# Trials of a minibinder against a bacterial DUF559 protein

The target is a DUF559 domain-containing protein from bacteria.

Target sequence: MSKDIERLRGFARDMRRAPTEAEQRLWGVLRNRRLDKLKFRRQVPIGGFIADFVCMEAKLIVELDGSQHVDSPRDKARDSNLEERGFRVLRLWNDDVISDLESACATILAFARDPSLKQDWR

Starting binder sequence: MSKELRRIVKKYSRRAMEAYLELILRGKASAYKAVLNIFAYNMRKAAQKKKLPLTRKEAKKYIKEALKEAEKLAKKIKKQ

In silico complex, binder last:
Amino acid sequence: MSKDIERLRGFARDMRRAPTEAEQRLWGVLRNRRLDKLKFRRQVPIGGFIADFVCMEAKLIVELDGSQHVDSPRDKARDSNLEERGFRVLRLWNDDVISDLESACATILAFARDPSLKQDWR
Amino acid sequence: MSKELRRIVKKYSRRAMEAYLELILRGKASAYKAVLNIFAYNMRKAAQKKKLPLTRKEAKKYIKEALKEAEKLAKKIKKQ
Repeated sequence: MSKDIERLRGFARDMRRAPTEAEQRLWGVLRNRRLDKLKFRRQVPIGGFIADFVCMEAKLIVELDGSQHVDSPRDKARDSNLEERGFRVLRLWNDDVISDLESACATILAFARDPSLKQDWR
Repeated sequence: MSKELRRIVKKYSRRAMEAYLELILRGKASAYKAVLNIFAYNMRKAAQKKKLPLTRKEAKKYIKEALKEAEKLAKKIKKQ
């Protein structure tokens, strides 16, 4: 097996297995219906992608981005696919979640309660 | 601040003001934090794409100023 293949496999495993601090903090307040009794699940496969957090009841996906994240054509195709399936995608920075968890939760709750709210507003 | 970053700040500040003004007029002022966070996110993302420095605190400061403008304009409209 080539060294390049071994590096790619290791990279994929690390990304799947290592939740960020922001993910851990947000899950702490989303789990067990703690946010307005909404049922959130984490690491949910949808349409060939893995969503960080999903509320099926609100058809809401919450994605946490690291400061190094750069949008790609795959990200655009992913969002379009999820929207065709009826989901809205809300994106938050990791450092926003870490710095102000209460505000992040208020944003999530507003999205869950009002289907007209969108990330790409105008 | 560079011309390009100033353009991004102006663009997303205007959009945030317009979005929040519409929400206030429809009785949805409680969405303040949601508007603040999504437009600050969008502004930072746009700056990141151009490799321009913009911190979380700076982006939120600019958006907060825009939302204050929306509140002032909403008061003027309601007085008429």

All structures and binding outcomes here are computed predictions, and none has been measured in an experiment.

## The contact faces of helices 2 and 3

Trial 1. Arg56, on the binder's third helix, lies against the target's Asp95 and Asp96 and forms a salt bridge with Asp96. Can R56K do the same job with another positive side chain?

Result: The mutant is less likely to bind, by the model, so the starting design remains the best design so far. Lys56 still touches Asp96 but loses the salt bridge and the contact with Asp95. Arginine's broad guanidinium group probably suits neighboring carboxylates better than lysine's compact amine does.

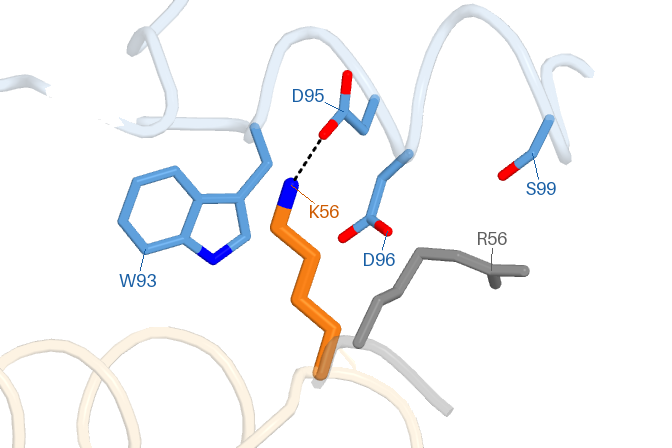
R56K beside the target's Trp93, Asp95 and Asp96, with the old side chain gray, the new one orange and target residues blue. These views use one predicted model apiece and draw its polar contacts as dashes; the text counts only contacts that most of the models share.

Trial 2. The binder's Ala34, on helix 2, rests against the target's Thr107. What happens when A34E puts a longer, charged side chain there?

Result: The calculation strongly disfavors it, and it is dropped. The model cannot place this binder with confidence. A likely reason is that glutamate is too large for such a close approach between helices, where its charge would also be partly buried.

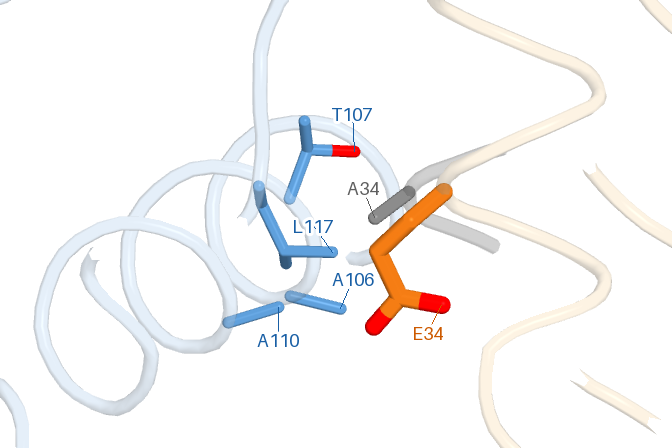
A34E near the target's Ala106, Thr107, Ala110 and Leu117.

Trial 3. Phe39, also on the binder's helix 2, leans on the target's Trp121. Is the smaller hydrophobic side chain of F39V enough?

Result: The predicted effect is negative, and Phe39 stays. Valine still reaches Trp121, but the binder's Asn42 loses a hydrogen bond to the target's Gln119, and new contacts elsewhere do not compensate. Valine offers less surface and is a poorer helix former, either of which may matter.

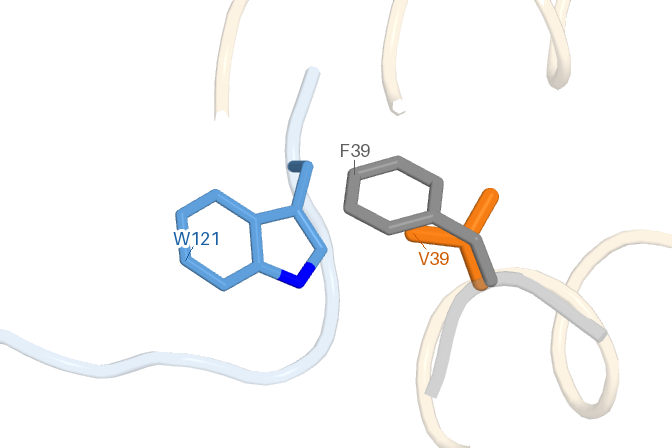
F39V next to the target's Trp121.

Trial 4. The binder's Lys33 touches the target's Ser103 and Ala106. Its Tyr41 hydrogen-bonds to the target's Asp65 and covers Arg91, Leu92 and Trp93. How do K33T and Y41M fare together?

Result: The calculation sees little difference, and neither is kept. Thr33 touches the same partners, while Met41 loses Asp65 but still covers the other residues. This suggests that covering the patch matters more than tyrosine's hydrogen bond, although the two mutations could offset each other.

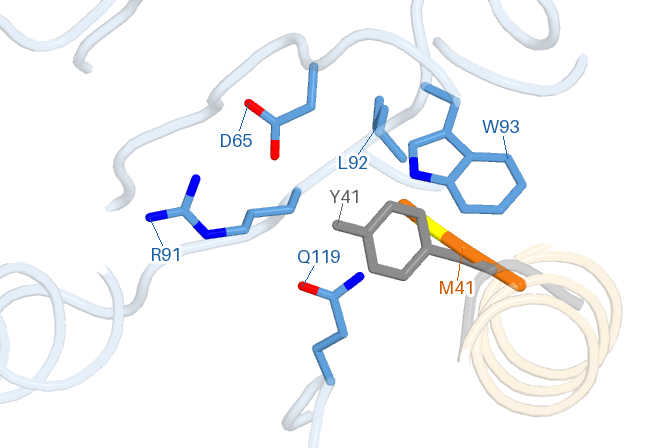
Y41M among the target's Asp65, Arg91, Leu92 and Trp93.

Trial 5. One helical turn beyond Lys33 and its contacts with the target's Ser103 and Ala106, the binder's Asn37 hydrogen-bonds to Ser103 and Thr107. What do K33H and N37E do to this patch?

Result: Binding becomes far less likely, by the model, and the pair is discarded. No reliable complex emerges. Glutamate cannot donate hydrogen bonds as asparagine does, and histidine gives up most of the positive charge at 33, so either could be responsible.

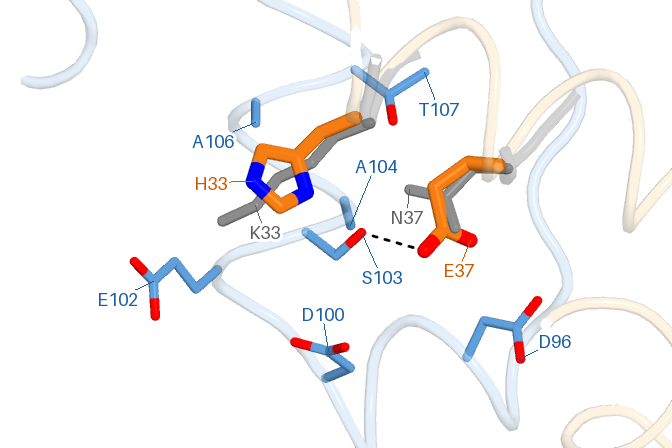
K33H and N37E facing the target's Asp100, Ser103, Ala106 and Thr107.

Trial 6. Back at the binder's Ala34, against the target's Thr107, A34N introduces a side chain that is neutral and shorter than glutamate. Does it fit?

Result: The predicted effect is strongly negative, so Ala34 stays. Again the binder's placement is uncertain. Charge cannot explain both substitutions at 34, and the simpler inference is that this spot has little room for a larger, polar group.

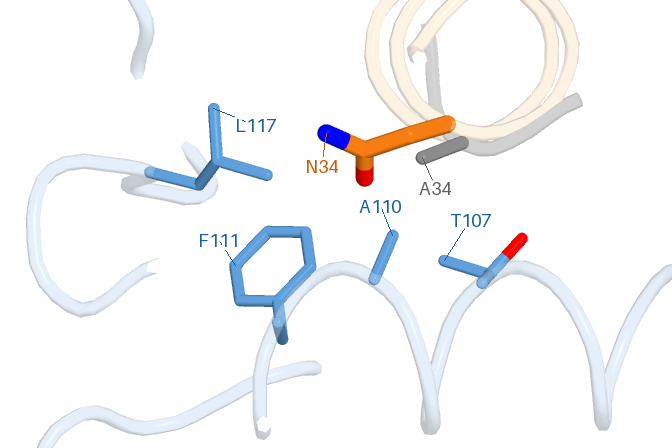
A34N near the target's Thr107, Ala110, Phe111 and Leu117.

Trial 7. N37D keeps the shape of the binder residue that hydrogen-bonds to the target's Ser103 and Thr107. Y41Q replaces the ring lying over the target's Asp65 and Arg91 to Trp93. Can these polar side chains take over?

Result: The pair is heavily disfavored by the calculation and set aside, with no dependable binding geometry. Aspartate lacks asparagine's donor group, and glutamine offers less nonpolar surface than tyrosine. Both acids tried at 37 have fared badly, but each came with another mutation.

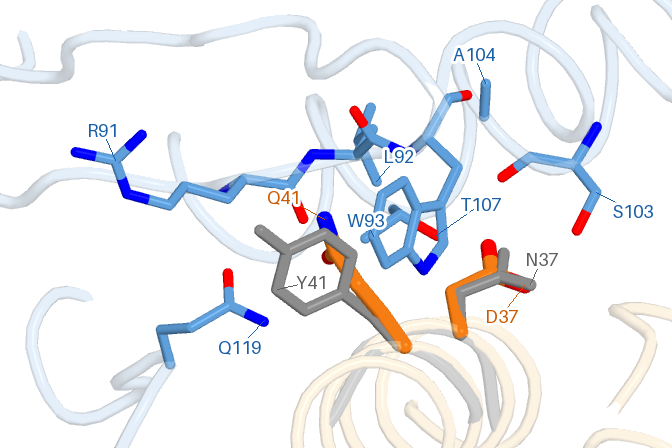
N37D and Y41Q, laid onto the earlier design's pose, near the target's Arg91, Trp93, Ser103 and Thr107.

Trial 8. Near the end of helix 2, the binder's Gln48 hydrogen-bonds to the backbone of the target's Ser67. What follows when Q48A trims it to a methyl group?

Result: The design is about as likely to bind as before, by the model, and Gln48 is retained. Ala48 makes no lasting contact with the target. A hydrogen bond at the rim probably earns little, because water can satisfy the same groups.

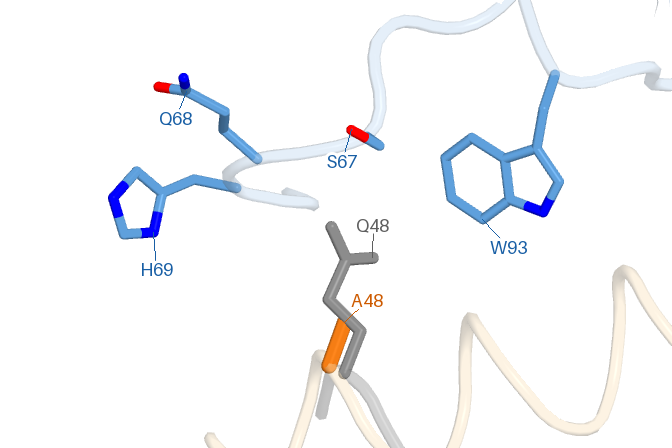
Q48A near the target's Ser67, Gln68 and His69.

## Helix 1 and the target's C-terminal loop

Trial 9. Leu23, on the binder's first helix, touches the target's Trp121, while the binder's Tyr41 covers Asp65 and Arg91 to Trp93. How does the complex respond to L23K with Y41I?

Result: The calculation disfavors the pair by a wide margin, and neither is carried forward. The model finds no convincing arrangement. Lysine brings charge to a hydrophobic contact, and short, branched isoleucine may not span the patch as tyrosine or methionine does. Their effects cannot be separated.

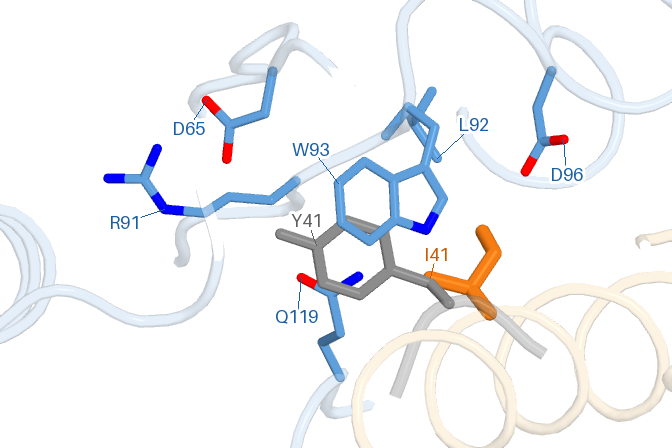
Y41I among the target's Asp65, Arg91, Leu92 and Trp93.

Trial 10. On helix 1, the binder's Arg15 only grazes the target's Arg122, and its Ala19 sits against the target's Trp121. What comes of R15Y and A19Q?

Result: The predicted effect is positive, and this becomes the best design so far. Gln19 lies against the target's Leu117, while Tyr15 has no persistent partner. The binder's Tyr12 now touches Trp121 and hydrogen-bonds to its backbone, and its Arg26 forms a salt bridge with the target's Asp114. Although some packing is lost elsewhere, the target's loop seems to settle better along helix 1.

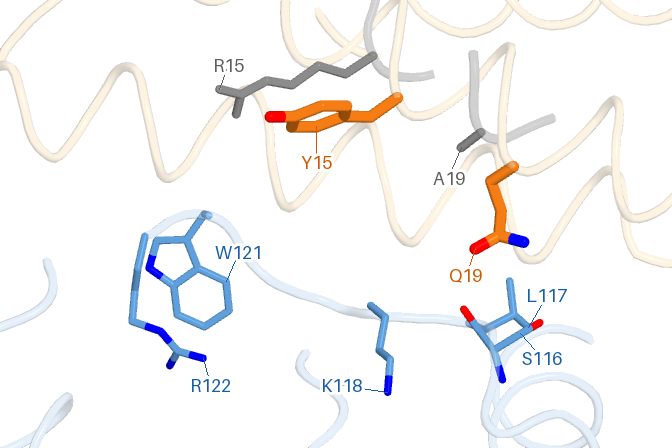
R15Y and A19Q beside the target's Leu117, Trp121 and Arg122.

Trial 11. The binder's new Tyr15 makes no regular contact with the target. What happens if Y15R restores arginine while Gln19 stays?

Result: The reversal is favored by the calculation and becomes the best design so far. Arg15 only brushes the target's Asp120, so contacts explain little, though charge attraction may help. The design now differs from the start only by A19Q, which isolates that mutation as beneficial in the model.

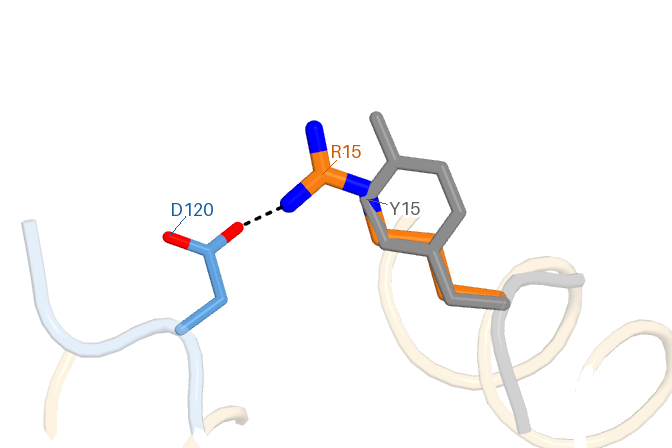
Y15R near the target's Asp120.

Trial 12. In this design the binder's Ile38 nestles against the target's Leu90, Thr107 and Gln119, and its Phe39 just reaches Lys118. What do two tyrosines, I38Y and F39Y, do here?

Result: This variant is much less likely to bind, by the model, and is dropped. The binder shifts, with Tyr38 touching the target's Lys118 and Trp121 and Tyr39 hydrogen-bonding to the backbone of Arg122. The binder's Gln19 loses Leu117, and its Arg26 loses Asp114. A ring may be too bulky for isoleucine's place, though Tyr39 could share the blame.

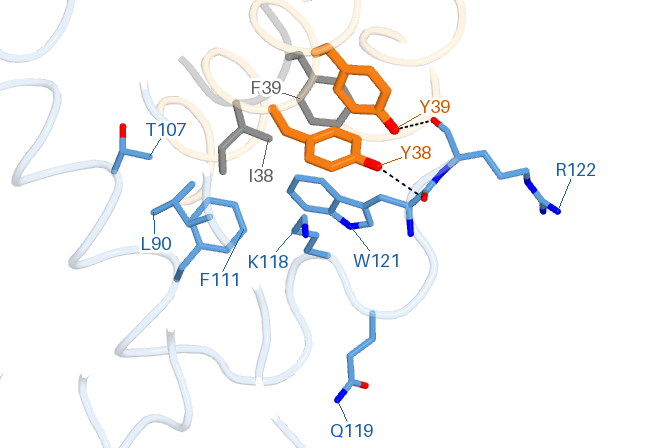
I38Y and F39Y among the target's Leu90, Thr107, Lys118, Trp121 and Arg122.

## The binder's positive side chains

Trial 13. Lys49, at the end of the binder's helix 2, sits near a like charge, the target's Lys76. Does K49R make a difference?

Result: The predicted effect is neutral, and Lys49 stays. Arg49 lies against the target's Trp121 instead. Arginine often pairs well with aromatic rings, but this peripheral contact appears to add little.

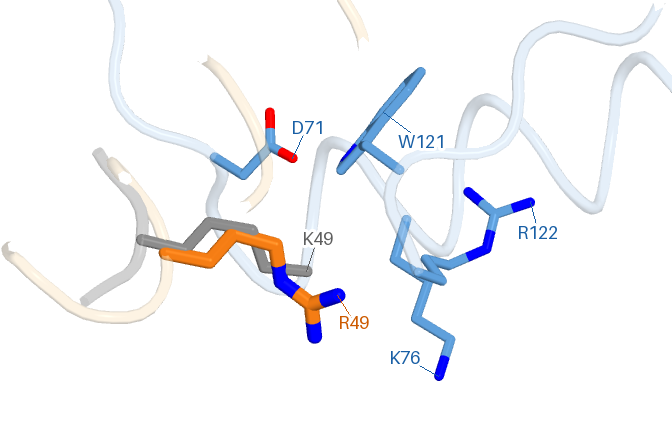
K49R with the target's Asp71, Lys76 and Trp121.

Trial 14. The binder's Arg15 skims the target's Asp120. Its Arg56 now touches Trp93, Asp95 and Asp96, with a salt bridge to Asp96. What is the effect of R15G together with R56K?

Result: The calculation strongly disfavors the pair, and both arginines stay. Gly15 has no stable target contact, yet Lys56 forms salt bridges with both aspartates, so the contacts do not account for the drop. Glycine may destabilize helix 1, adding to the cost that R56K carries alone in trial 1.

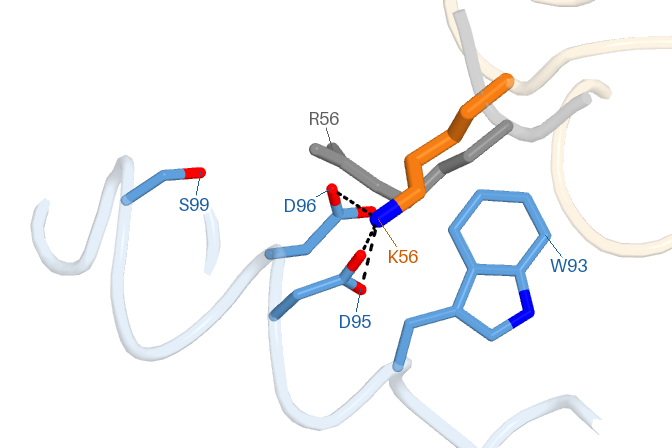
R56K beside the target's Trp93, Asp95 and Asp96.

## Around Trp93 and the ends of helix 2

Trial 15. Ala31, in the binder's loop before helix 2, has no consistent target contact. The binder's Tyr41 hydrogen-bonds to the target's Asp65 and touches Arg91, Trp93 and Gln119. How do the larger rings of A31Y and Y41W fare?

Result: Binding is more likely, by the model, making this the best design so far. Tyr31 lies across the target's Ala110, Asp114 and Leu117. Trp41 gives up the hydrogen bond but extends to Leu92 and Trp121. The binder's Lys33 also gains a salt bridge with Asp100, and its Asn42 gains hydrogen bonds to the backbone of Lys118 and Asp120. Covering more surface is the probable benefit, but neither ring can be credited alone.

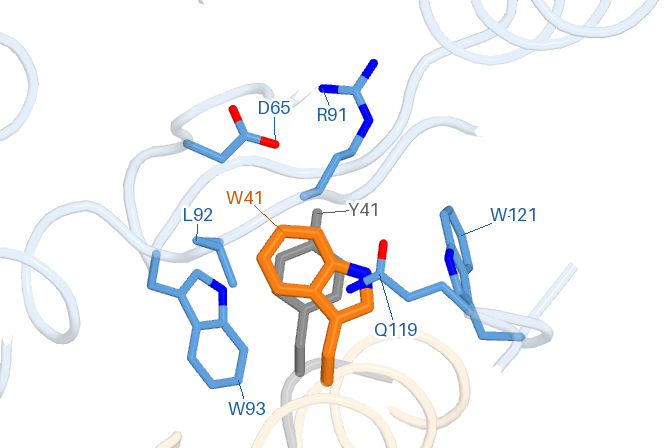
Y41W among the target's Asp65, Arg91, Leu92, Trp93, Gln119 and Trp121.

Trial 16. The binder's Thr55, in the loop before helix 3, makes no sustained target contact. Its neighbor Arg56 touches the target's Trp93 and forms salt bridges with Asp95 and Asp96. Are the conservative mutations T55S and R56K tolerated together?

Result: The predicted effect is large and negative, and both are dropped. Ser55 likewise has no steady partner, and Lys56 keeps Trp93 and Asp95 but loses Asp96. The binder's Trp41 also loses Asp65 and Leu92, hinting at a disturbance that spreads along the interface.

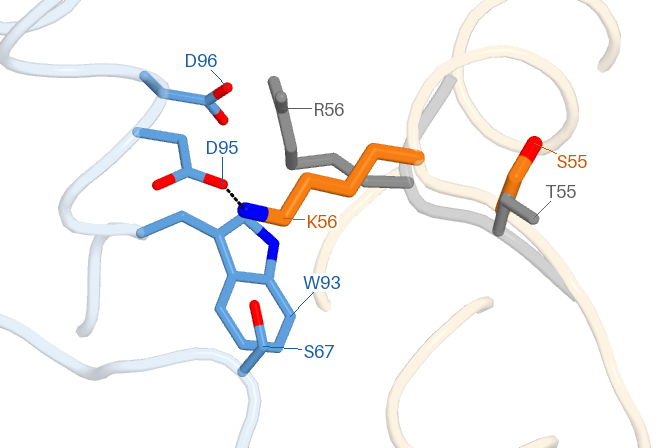
T55S and R56K near the target's Trp93, Asp95 and Asp96.

Trial 17. With the binder's Arg56 still set against the target's Trp93, Asp95 and Asp96, what does R56K do by itself in this design?

Result: The mutant is far less likely to bind, by the model, so Arg56 stays and T55S is not needed to explain the previous drop. Lys56 keeps both salt bridges but leaves Trp93. The binder's Asn42 and Arg44 lose hydrogen bonds to the target backbone at Lys118 and Ser67, respectively. Lysine loses different contacts in different trials, which suggests that arginine's value lies in engaging the whole patch at once.

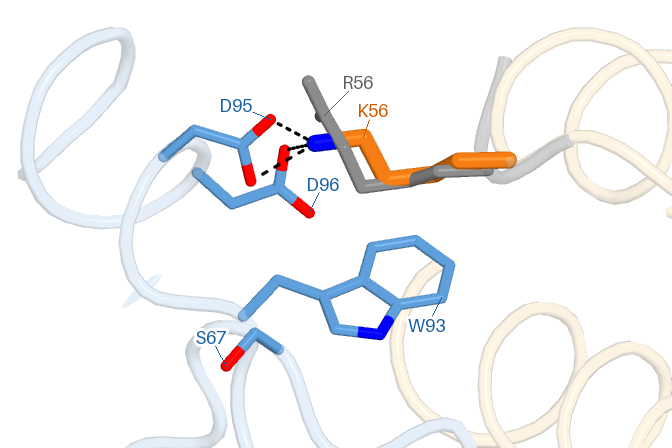
R56K with the target's Ser67, Trp93, Asp95 and Asp96.

Trial 18. The binder's Asn42 hydrogen-bonds to the backbone of the target's Lys118 and Asp120 and touches Gln119 to Trp121. What happens when N42A removes its amide?

Result: The calculation has no clear preference, and Asn42 is retained. Ala42 touches only Trp121, but the binder's Ile38 gains a contact with Phe111 and a backbone hydrogen bond to Gln119, and its Trp41 hydrogen-bonds to Asp65. These adjustments may make up for the loss.

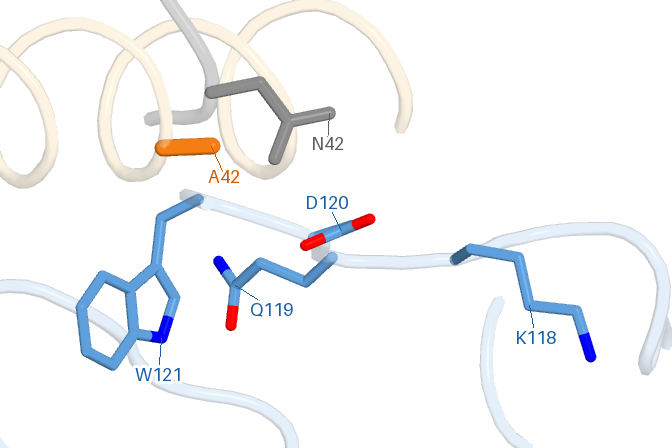
N42A beside the target's Lys118, Gln119, Asp120 and Trp121.

Trial 19. The binder's Trp41 spans the target's Asp65, Arg91 to Trp93, Gln119 and Trp121, while its Lys51, in a loop, has no regular partner. How does W41Y combined with K51G compare?

Result: The predicted effect is negligible, and neither is adopted. Tyr41 regains the hydrogen bond to Asp65 and covers the same patch except Leu92, while Gly51 makes no steady contact. Either ring seems to serve, which hints that Tyr31 supplies much of the gain in trial 15, though K51G clouds the comparison.

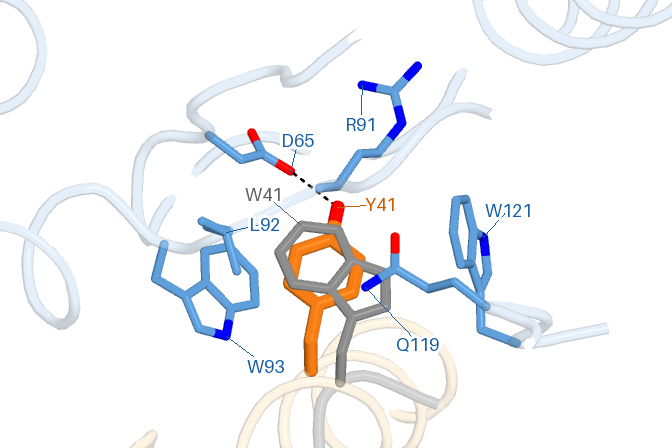
W41Y among the target's Asp65, Arg91, Trp93, Gln119 and Trp121.

## The whole interface

The best design overall comes from trial 15 and carries A19Q, A31Y and Y41W. By the model, it is far more likely to bind than the starting design, and its interface is predicted with confidence.

Final binder sequence: MSKELRRIVKKYSRRAMEQYLELILRGKASYYKAVLNIFAWNMRKAAQKKKLPLTRKEAKKYIKEALKEAEKLAKKIKKQ

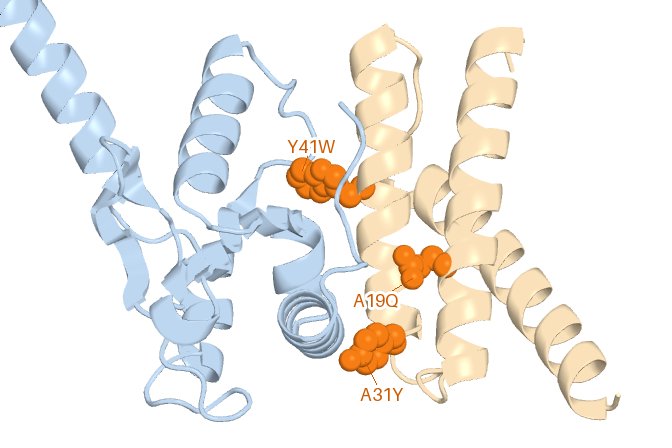
The final complex, with the target pale blue, the binder pale orange and the side chains that differ from the start as orange spheres.

Along the binder's helix 2, the predictions favor a close fit to the target's Ser103 and Thr107. That means a small alanine at 34 and, on evidence from paired mutations, a neutral hydrogen-bonding asparagine at 37 and a compact hydrophobic isoleucine at 38. Position 41 suits a large side chain that covers the target's Arg91 to Trp93, with tryptophan and tyrosine both serving and methionine tolerated in one pairing.

Toward the target's C-terminal end, the calculations favor the binder's Gln19 against Leu117, phenylalanine over valine at 39 and arginine over tyrosine at 15. They also favor the design in which Tyr31 covers Ala110, Asp114 and Leu117. On helix 3, they consistently prefer arginine at 56, facing the target's Trp93, Asp95 and Asp96, with the binder's Lys60 also pairing with Asp96. The mutations tried alone at binder positions 42, 48 and 49 make little predicted difference.

The predictions argue against larger polar residues at 34 and against lysine at 56, despite its matching charge. They also warn against the combinations that put an acid at 37, tyrosines at 38 and 39, or lysine at 23 with isoleucine at 41.